# Fitting a minibinder to a clostridial DUF3277 protein

A methionine on a beta strand, with oily side chains nearby and charged ones farther out, marks the binding site on this DUF3277 family protein from Clostridia. The sequence used may be just one of its domains.

Target: MGTVKTYSSRQVMIAFGNHSVSGYADDSFVTIEAKGDGVMSKTGCDGEIARAIDPNDQYSIKVVVLQTSPTNKFLQDKYTLDKKTGNGTFPVLIKDLKGGTLFSCDEAWVTKPASRVYGKDTNNREWTIETGAGELKEG

Starting binder, 67 residues: SIEYFVKLDDDFTARIEEDEDGDFWYALLQKNGQQIGNESGPFDTFQEALDIAEEWRDLIYKYMIDR

Structure prediction before any mutation:
């Protein structure tokens, strides 16, 4: 299972379609997790080792932004459009400047509206995005 | 802080910023004068910051414009 944990907001750039994400939360503001099992090994009854490749190239992405981020309107509008018409998908590009990670996919969609918690200070909004086939490269 | 603007092409400009102490550099990509995403950094040199802005511009062209 492939997982990339994020760190500094100034070291990760994210684009959703024509929208470049801004207003990240201070910590752990993006996670990219493969949904498939990748490359597996299996031991047969005769002790032979076989390799199997999971064809599922989907990813799950979580993005945490400040409630004031313009990314909230973009993602909410895409969710609303997708729920109404099925046509609210968008491509994704994520680049980690220091670690060299590059993620790309042609289609992604918002799975549910962001959590909205009102408190004494600005609250974060967490968006959960699933993708079709994606590609995660390490640089 | 000191800001430098470098025209990358007809549509994109990089804003490169040197911090108050001169120790660190930051890059921001602009399209037609509008900020794209967050400022990136810190970098050790002007050239590193500029290179990152150019790389992000190139990735946007490669992955987003053709879609």
């Amino acid at each position: 299972m492939g997982t990339v944990k994020t760190y500094s907001s100034r070291q990760v750039m994210i684009a959703f379609g024509n929208h470049s994400v801004s207003g990240y939360a201070d910590d752990s503001f993006v996670t990219i997790e493969a949904k498939g099992d990748g490359v597996m090994s299996k031991t047969g009854c005769d002790g032979e080792i076989a390799r199997a490749i999971d064809p599922n190239d989907q990813y799950s992405i979580k993005v945490v932004v400040l409630q004031t981020s313009p990314t909230n309107k973009f993602l909410q509008d895409k969710y609303t459009l997708d729920k109404k018409t099925g046509n609210g998908t968008f491509p994704v590009l994520i680049k980690d400047l220091k670690g060299g990670t590059l993620f790309s996919c042609d289609e992604a969609w918002v799975t549910k509206p962001a959590s909205r918690v009102y408190g004494k200070d600005t609250n974060n909004r967490e968006w959960t995005i699933e993708t079709g086939a994606g590609e995660l490269k390490e640089g | 802080s000191i800001e430098y603007f470098v025209k990358l092409d007809d549509d994109f400009t990089a804003r490169i910023e040197e911090d108050e102490d001169g120790d660190f550099w930051y890059a921001l990509l602009q399209k037609n004068g509008q900020q794209i995403g967050n400022e990136s950094g810190p970098f050790d040199t002007f050239q590193e910051a500029l290179d990152i802005a150019e790389e992000w511009r190139d990735l946007i062209y490669k992955y987003m414009i053709d879609r």

Structures and outcomes here are computed, not measured: binding changes reflect how a structure prediction model scores each variant's interface. Each step mutates the baseline, the best binder so far.

## Step 1

The binder's loop residue Ile36 rests on target Ser20, and Leu59, in its helix, lies against target Lys95 and Leu102. What do Ile36Arg and Leu59Glu do?

Result: The pair is predicted to be deleterious, and the baseline stands. The model cannot place the variant reliably. Glutamate might pair with lysine, but probably suits the neighboring leucine poorly.

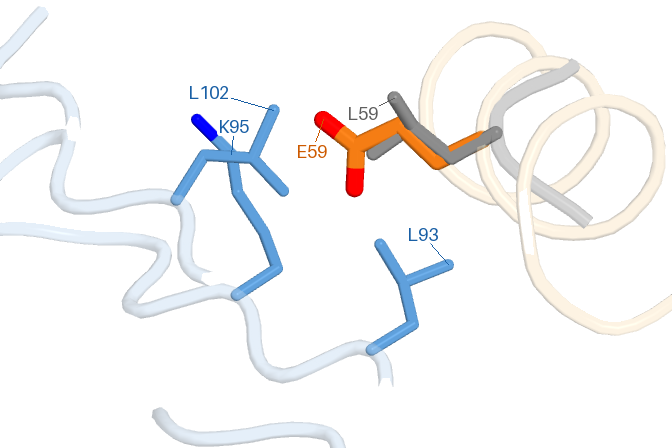
Leu59Glu, laid onto the earlier pose, near target Leu93, Lys95 and Leu102, with the old side chain gray, the new orange and target residues blue. In every panel, a dashed line is a polar contact in that particular model; the text follows the consensus of the predictions, so the two can differ.

## Step 2

The backbone of binder Gly41 hydrogen-bonds to that of target Arg10, while helical Tyr63 covers target Leu93, Leu102 and Ser104. How do Gly41Lys and Tyr63His fare?

Result: The variant is inferior by the score and is dropped. Its placement is uncertain. Lysine may crowd the backbone pairing, or histidine may be too polar for the leucines.

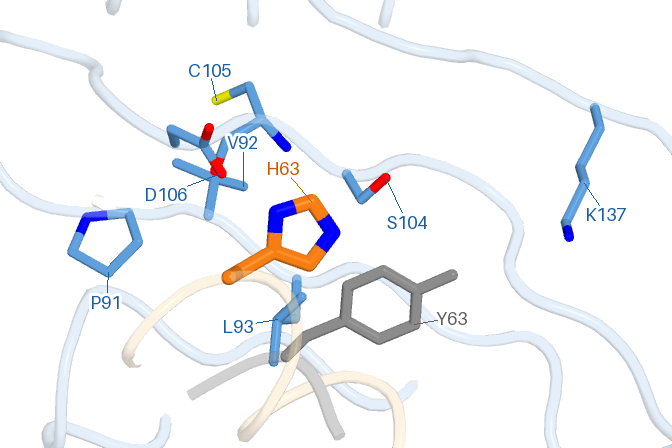
Tyr63His near target Leu93, Ser104 and Lys137.

## Step 3

Binder Glu39, in the loop, forms a salt bridge with target Arg10, as helical Glu55 does with target Lys95. What follows from Glu39Ala and Glu55Asp?

Result: The change is predicted to be neutral, so the baseline stays. Neither new residue keeps a stable contact, and Gly41 loses its backbone bond, while binder Tyr26 reaches target Met13. The salt bridges seem dispensable here, unless that gain offsets them.

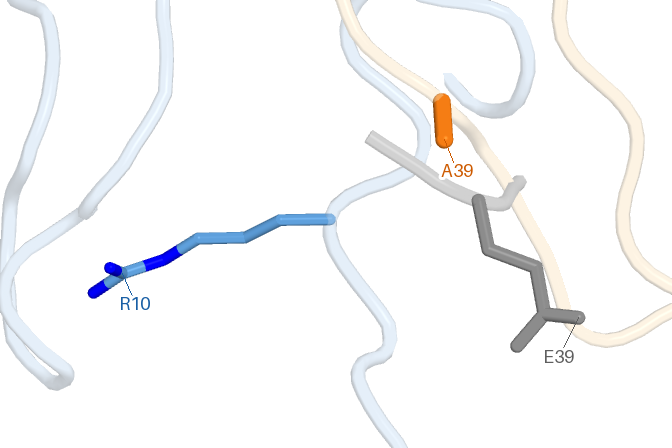
Glu39Ala beside target Arg10.

## Step 4

Glu55Asp shortens the acid facing target Lys95, and Tyr63Phe removes the hydroxyl from the ring on target Leu93, Leu102 and Ser104. How does this pair compare?

Result: It is inferior by the score and is set aside. No dependable binding arrangement emerges. Asp55 was tolerated in step 3, which casts suspicion on the missing hydroxyl without proving the case.

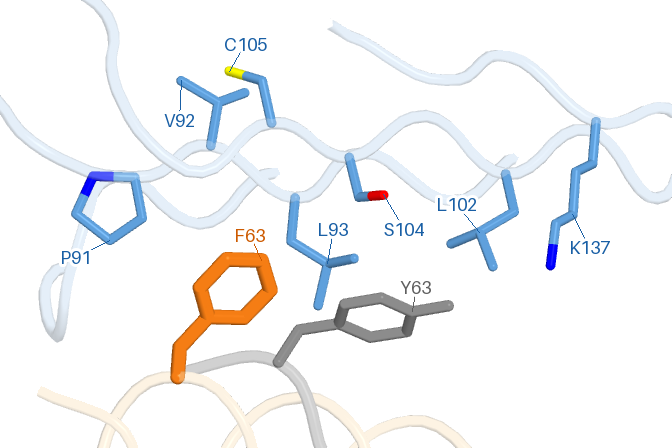
Tyr63Phe near target Leu93, Leu102, Ser104 and Lys137.

## Step 5

The binder's loop residue Ser40 only grazes target Arg10, Met13 and Leu97, whereas Tyr63 lies on the Leu93 patch. What happens with Ser40Val and Tyr63Val?

Result: These mutations are predicted to be deleterious and are discarded. The model again cannot settle on a placement. Valine may be too short to replace tyrosine, though either mutation could contribute.

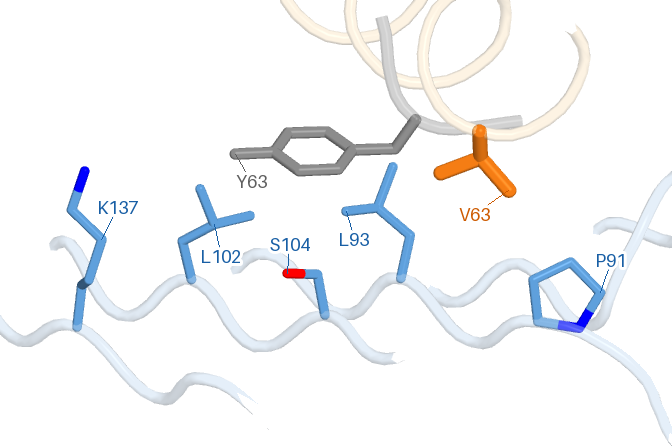
Tyr63Val near target Leu93, Leu102 and Ser104.

## Step 6

In the binder's loop, Ile36 contacts target Ser20, and Phe43 brushes target Leu97. What is the effect of Ile36Trp and Phe43Trp?

Result: The variant is superior by the score and becomes the baseline. Trp36 lies against target Asn18 and Ser20 and hydrogen-bonds to the Asn18 backbone. Trp43 spreads over target Gln11, Leu97 and Lys98. Binder Gly41 and Pro42 gain backbone bonds to target Ser8 and Gln11, respectively, while Glu39 loses its salt bridge. The broad rings plausibly anchor the loop, but their contributions cannot be separated.

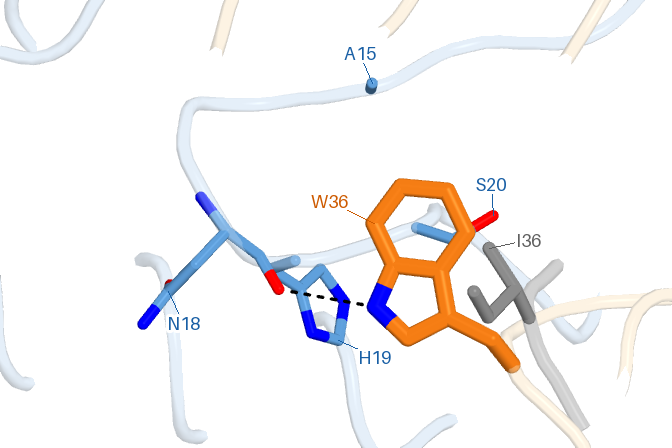
Ile36Trp near target Asn18, His19 and Ser20.

## Step 7

Binder Glu39 now hardly reaches target Arg10, while helical Trp56 covers target Met13, Ile14, Ala15, Leu93 and Lys95. How do Glu39Thr and Trp56Tyr perform?

Result: They are predicted to be strongly deleterious, and neither is kept. The complex has no reliable arrangement. A smaller ring may leave the patch underfilled in this version of the binder.

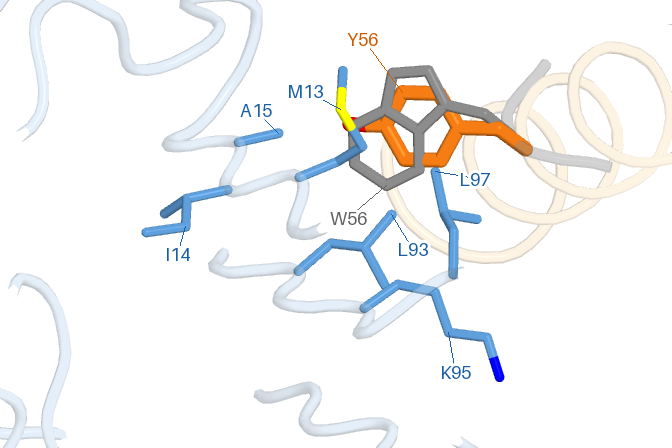
Trp56Tyr near target Met13, Ala15, Leu93 and Lys95.

## Step 8

Binder Ser40 now touches target Met13 and bonds to the Arg10 backbone. Helical Met64 nestles among target Ala15, Gly17, Pro91, Val92 and Leu93. What comes of Ser40Val and Met64Phe?

Result: The variant is far inferior by the score, leaving the baseline unchanged. Its position on the target is unresolved. Valine lacks serine's hydrogen-bonding hydroxyl, and a rigid ring may fit less well than flexible methionine.

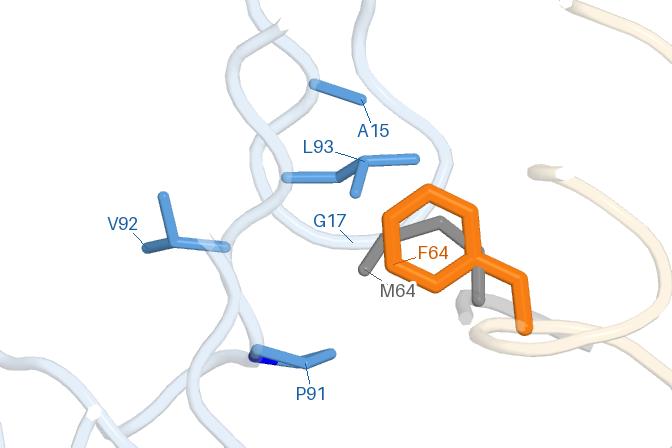
Met64Phe near target Ala15, Gly17, Pro91 and Leu93.

## Step 9

The binder's loop residue Asn38 sits against target Arg10 and Ser22, and Met64 occupies the patch around target Pro91. What if Asn38Leu accompanies Met64Phe?

Result: This combination is predicted to be deleterious and is dropped. Leu38 adds target Val21 and Tyr24, but Phe64 loses Val92, and binder Trp36 loses its hydrogen bond. Binder Lys62 also approaches target Lys137, so charge repulsion may contribute.

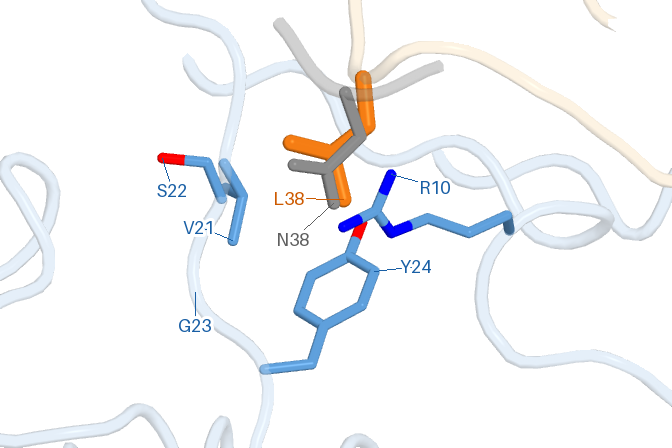
Asn38Leu near target Arg10, Val21, Ser22 and Tyr24.

## Step 10

Asn38Leu again alters the residue on target Arg10 and Ser22, while Trp56Phe shrinks the ring spanning target Met13 to Ala15, Leu93 and Lys95. How does the score respond?

Result: The variant is about level by the score, and the baseline holds. Leu38 keeps the same partners, and Phe56 touches only target Met13 and Leu97. Binder Gln34 and Gln35 gain hydrogen bonds to target Asn18 and Ser20, perhaps compensating. Tolerance of Leu38 here points toward Phe64 as the problem in step 9.

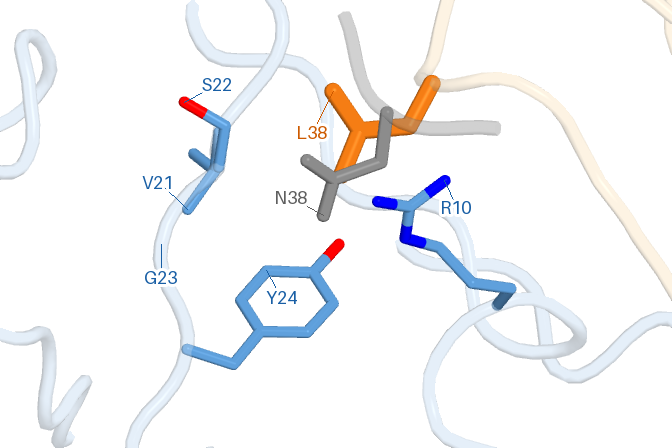
Asn38Leu near target Arg10, Ser22 and Tyr24.

## Step 11

Binder Asn38 contacts target Arg10 and Ser22, and Trp43 covers target Gln11, Leu97 and Lys98. What do Asn38Trp and Trp43Met bring?

Result: The pair is inferior by the score and is not retained. Trp38 merely skims target Ser20, Val21 and Ser22, and Met43 scarcely reaches Lys98. A ring apparently finds a surface to lie on at position 43 but not at 38.

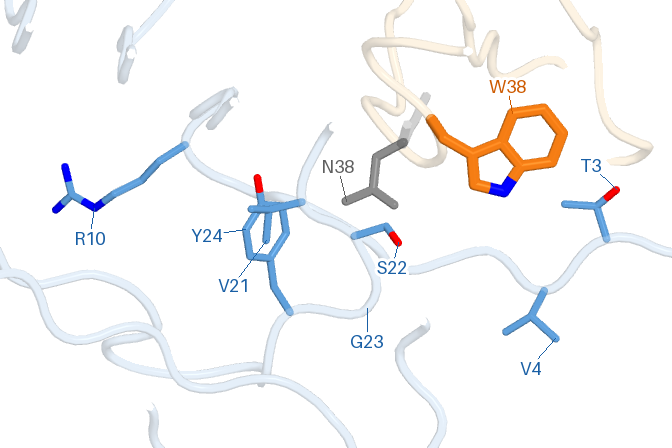
Asn38Trp near target Arg10, Val21 and Ser22.

## Step 12

Tyr26, on a binder strand, lightly touches target Met13 and Leu97, and Glu39 is only marginally in contact with target Arg10. How do Tyr26Ala and Glu39Ala fare?

Result: They are predicted to be beneficial, and both enter the baseline. The alanines themselves make little contact. However, binder Asn38 now bonds to the backbone of target Val12, Gln35 bonds to Ser20, and Trp36 switches its bond from Asn18 to Gly17. Removing bulk may let the loop settle against the target's backbone.

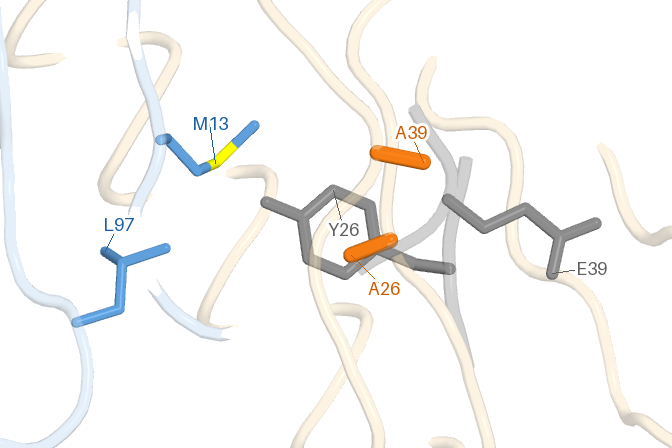
Tyr26Ala and Glu39Ala with target Met13 and Leu97.

## Step 13

Binder Ser40 rests on target Met13, and Trp56 still covers Met13, Ile14, Ala15, Leu93 and Lys95. What happens with Ser40Val and Trp56Tyr?

Result: The variant is superior by the score and takes over as baseline. Val40 meets target Leu97, while Tyr56 retains only Met13. Binder Gly37 now pairs with the backbone of target His19 and Val21, and Asn38 gains Ile14. Both mutations appeared in losing variants earlier, so context seems decisive: with the alanines present, a smaller ring may give the loop room to close in.

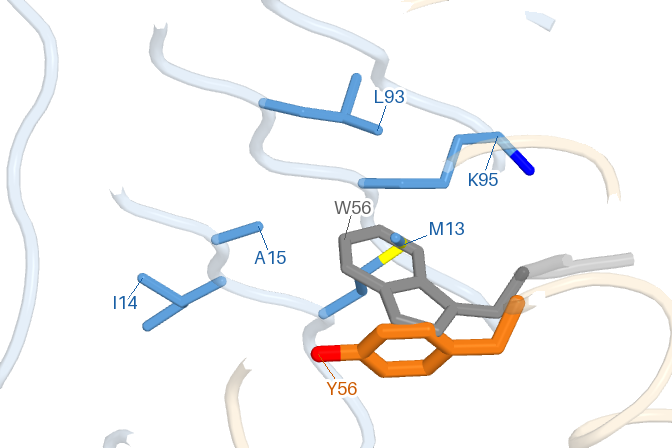
Trp56Tyr near target Met13, Ile14, Ala15 and Leu93.

## Step 14

In the binder's loop, Gln30 hydrogen-bonds to the backbone of target Asn18, and the Pro42 backbone bonds to target Gln11. What is the effect of Gln30Asp and Pro42Asp?

Result: The variant is far inferior by the score and is discarded. Asp42 preserves its bond, but Asp30 has no lasting contact, and binder Trp36 and Gly37 lose their bonds to target Gly17 and His19. Aspartate lacks both glutamine's donor group and proline's rigidity, so the loop probably loosens.

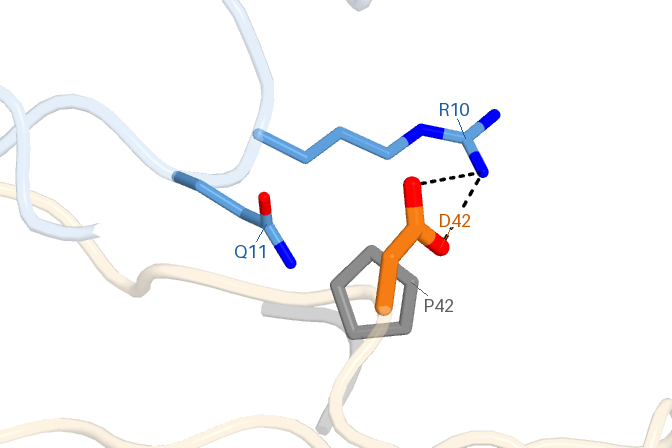
Pro42Asp beside target Arg10 and Gln11.

## Step 15

Binder Asn38 now bonds to the backbone of target Val12 and Ile14 and touches Met13, Val21 and Tyr24. Tyr63 covers the Leu93 patch and hydrogen-bonds to target Lys137. What follows from Asn38His and Tyr63Met?

Result: The pair is predicted to be strongly deleterious, and the baseline stays. The binder shifts, His38 makes only glancing contacts, and Met63 keeps just Leu93. The lost amide and hydroxyl bonds are likely causes.

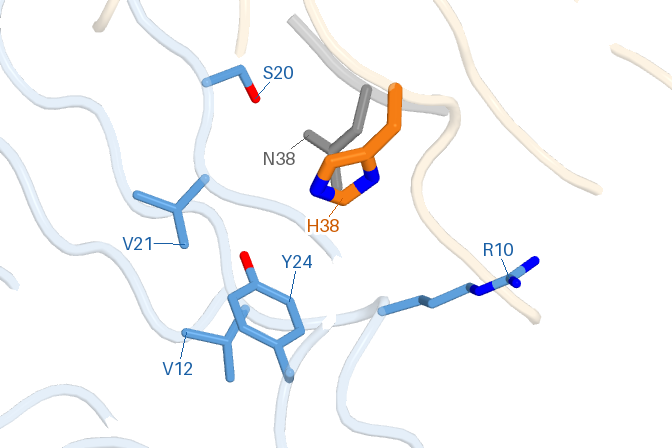
Asn38His, with the old binder laid onto the new pose, near target Val12, Val21 and Tyr24.

## Step 16

Binder Gly41 pairs with the backbone of target Arg10 and Gln11, and helical Ile60 leans on target Met13. How do Gly41Ala and Ile60Trp compare?

Result: They are far inferior by the score and are dropped. The binder moves: Ala41 pairs with target Ser8, Trp60 just brushes Asn18, and Gly37 loses its backbone bonds. Added bulk at either position may push the loop out of register.

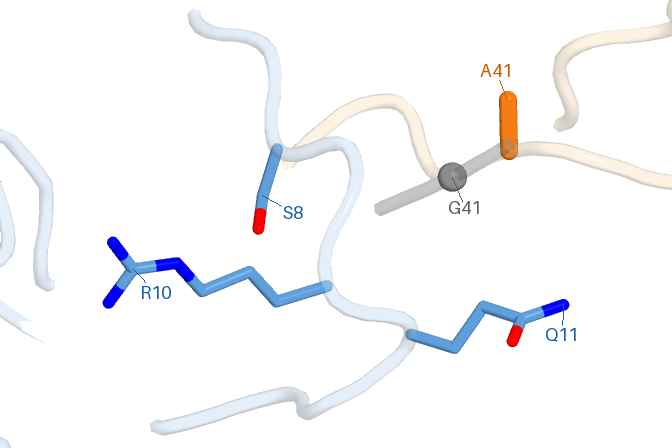
Gly41Ala near target Ser8, Arg10 and Gln11.

## Step 17

Binder Gly37 pairs with the backbone of target His19 and Val21, while Glu55 forms its salt bridge with target Lys95. What do Gly37Ser and Glu55Leu do?

Result: The change is predicted to be deleterious, so the baseline remains. Ser37 instead bonds to the backbone of target Ile14 and touches Ala15, while binder Asn38 loses its packing against Met13 and Ile14. Leu55 only grazes target Leu97. Serine may disturb the close-fitting loop, and the lost salt bridge may also matter.

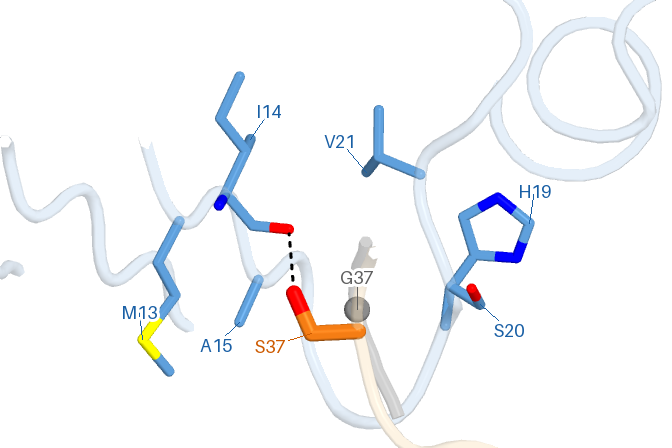
Gly37Ser near target Ile14, Ala15, His19 and Val21.

## What the target wants

The best design comes from step 13 and carries Tyr26Ala, Ile36Trp, Glu39Ala, Ser40Val, Phe43Trp and Trp56Tyr. It is far superior to the start by the score, with a confidently predicted interface.

Final binder: SIEYFVKLDDDFTARIEEDEDGDFWAALLQKNGQQWGNAVGPWDTFQEALDIAEEYRDLIYKYMIDR

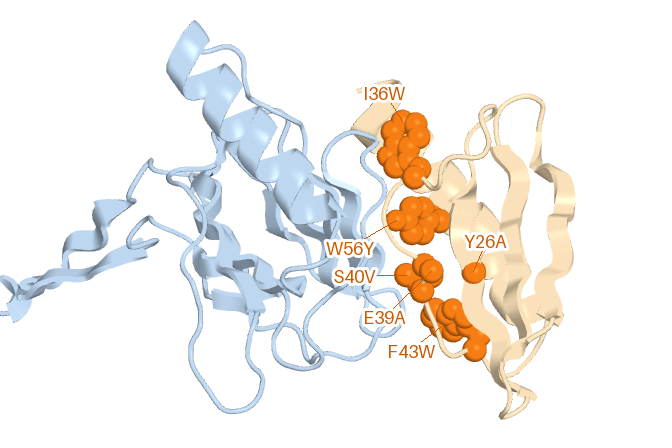
The final complex, with the target pale blue, the binder pale orange and side chains that differ from the start as orange spheres.

The predictions favor a binder loop that hydrogen-bonds along the target's backbone between Arg10 and Val21. Glycines at 37 and 41 allow close approach, amides at 30 and 38 supply hydrogen bonds, and Pro42 likely adds stiffness. Tryptophans at 36 and 43 flank this stretch, while alanines at 26 and 39 appear to leave it room. Val40 meets target Leu97.

On the binder's helix, the predictions favor Tyr56, Leu59 and Ile60 around target Met13, flexible Met64 beside Pro91, and Tyr63 lying on Leu93 with its hydroxyl toward Lys137. Binder Glu55 and Arg67 complement target Lys95 and Asp106.

They argue against replacing Tyr63 or those glycines, and against rings at 38, 60 or 64. Because mutations came in pairs, each preference is an inference, and positions 40 and 56 show how much a residue's value can depend on the rest of the binder.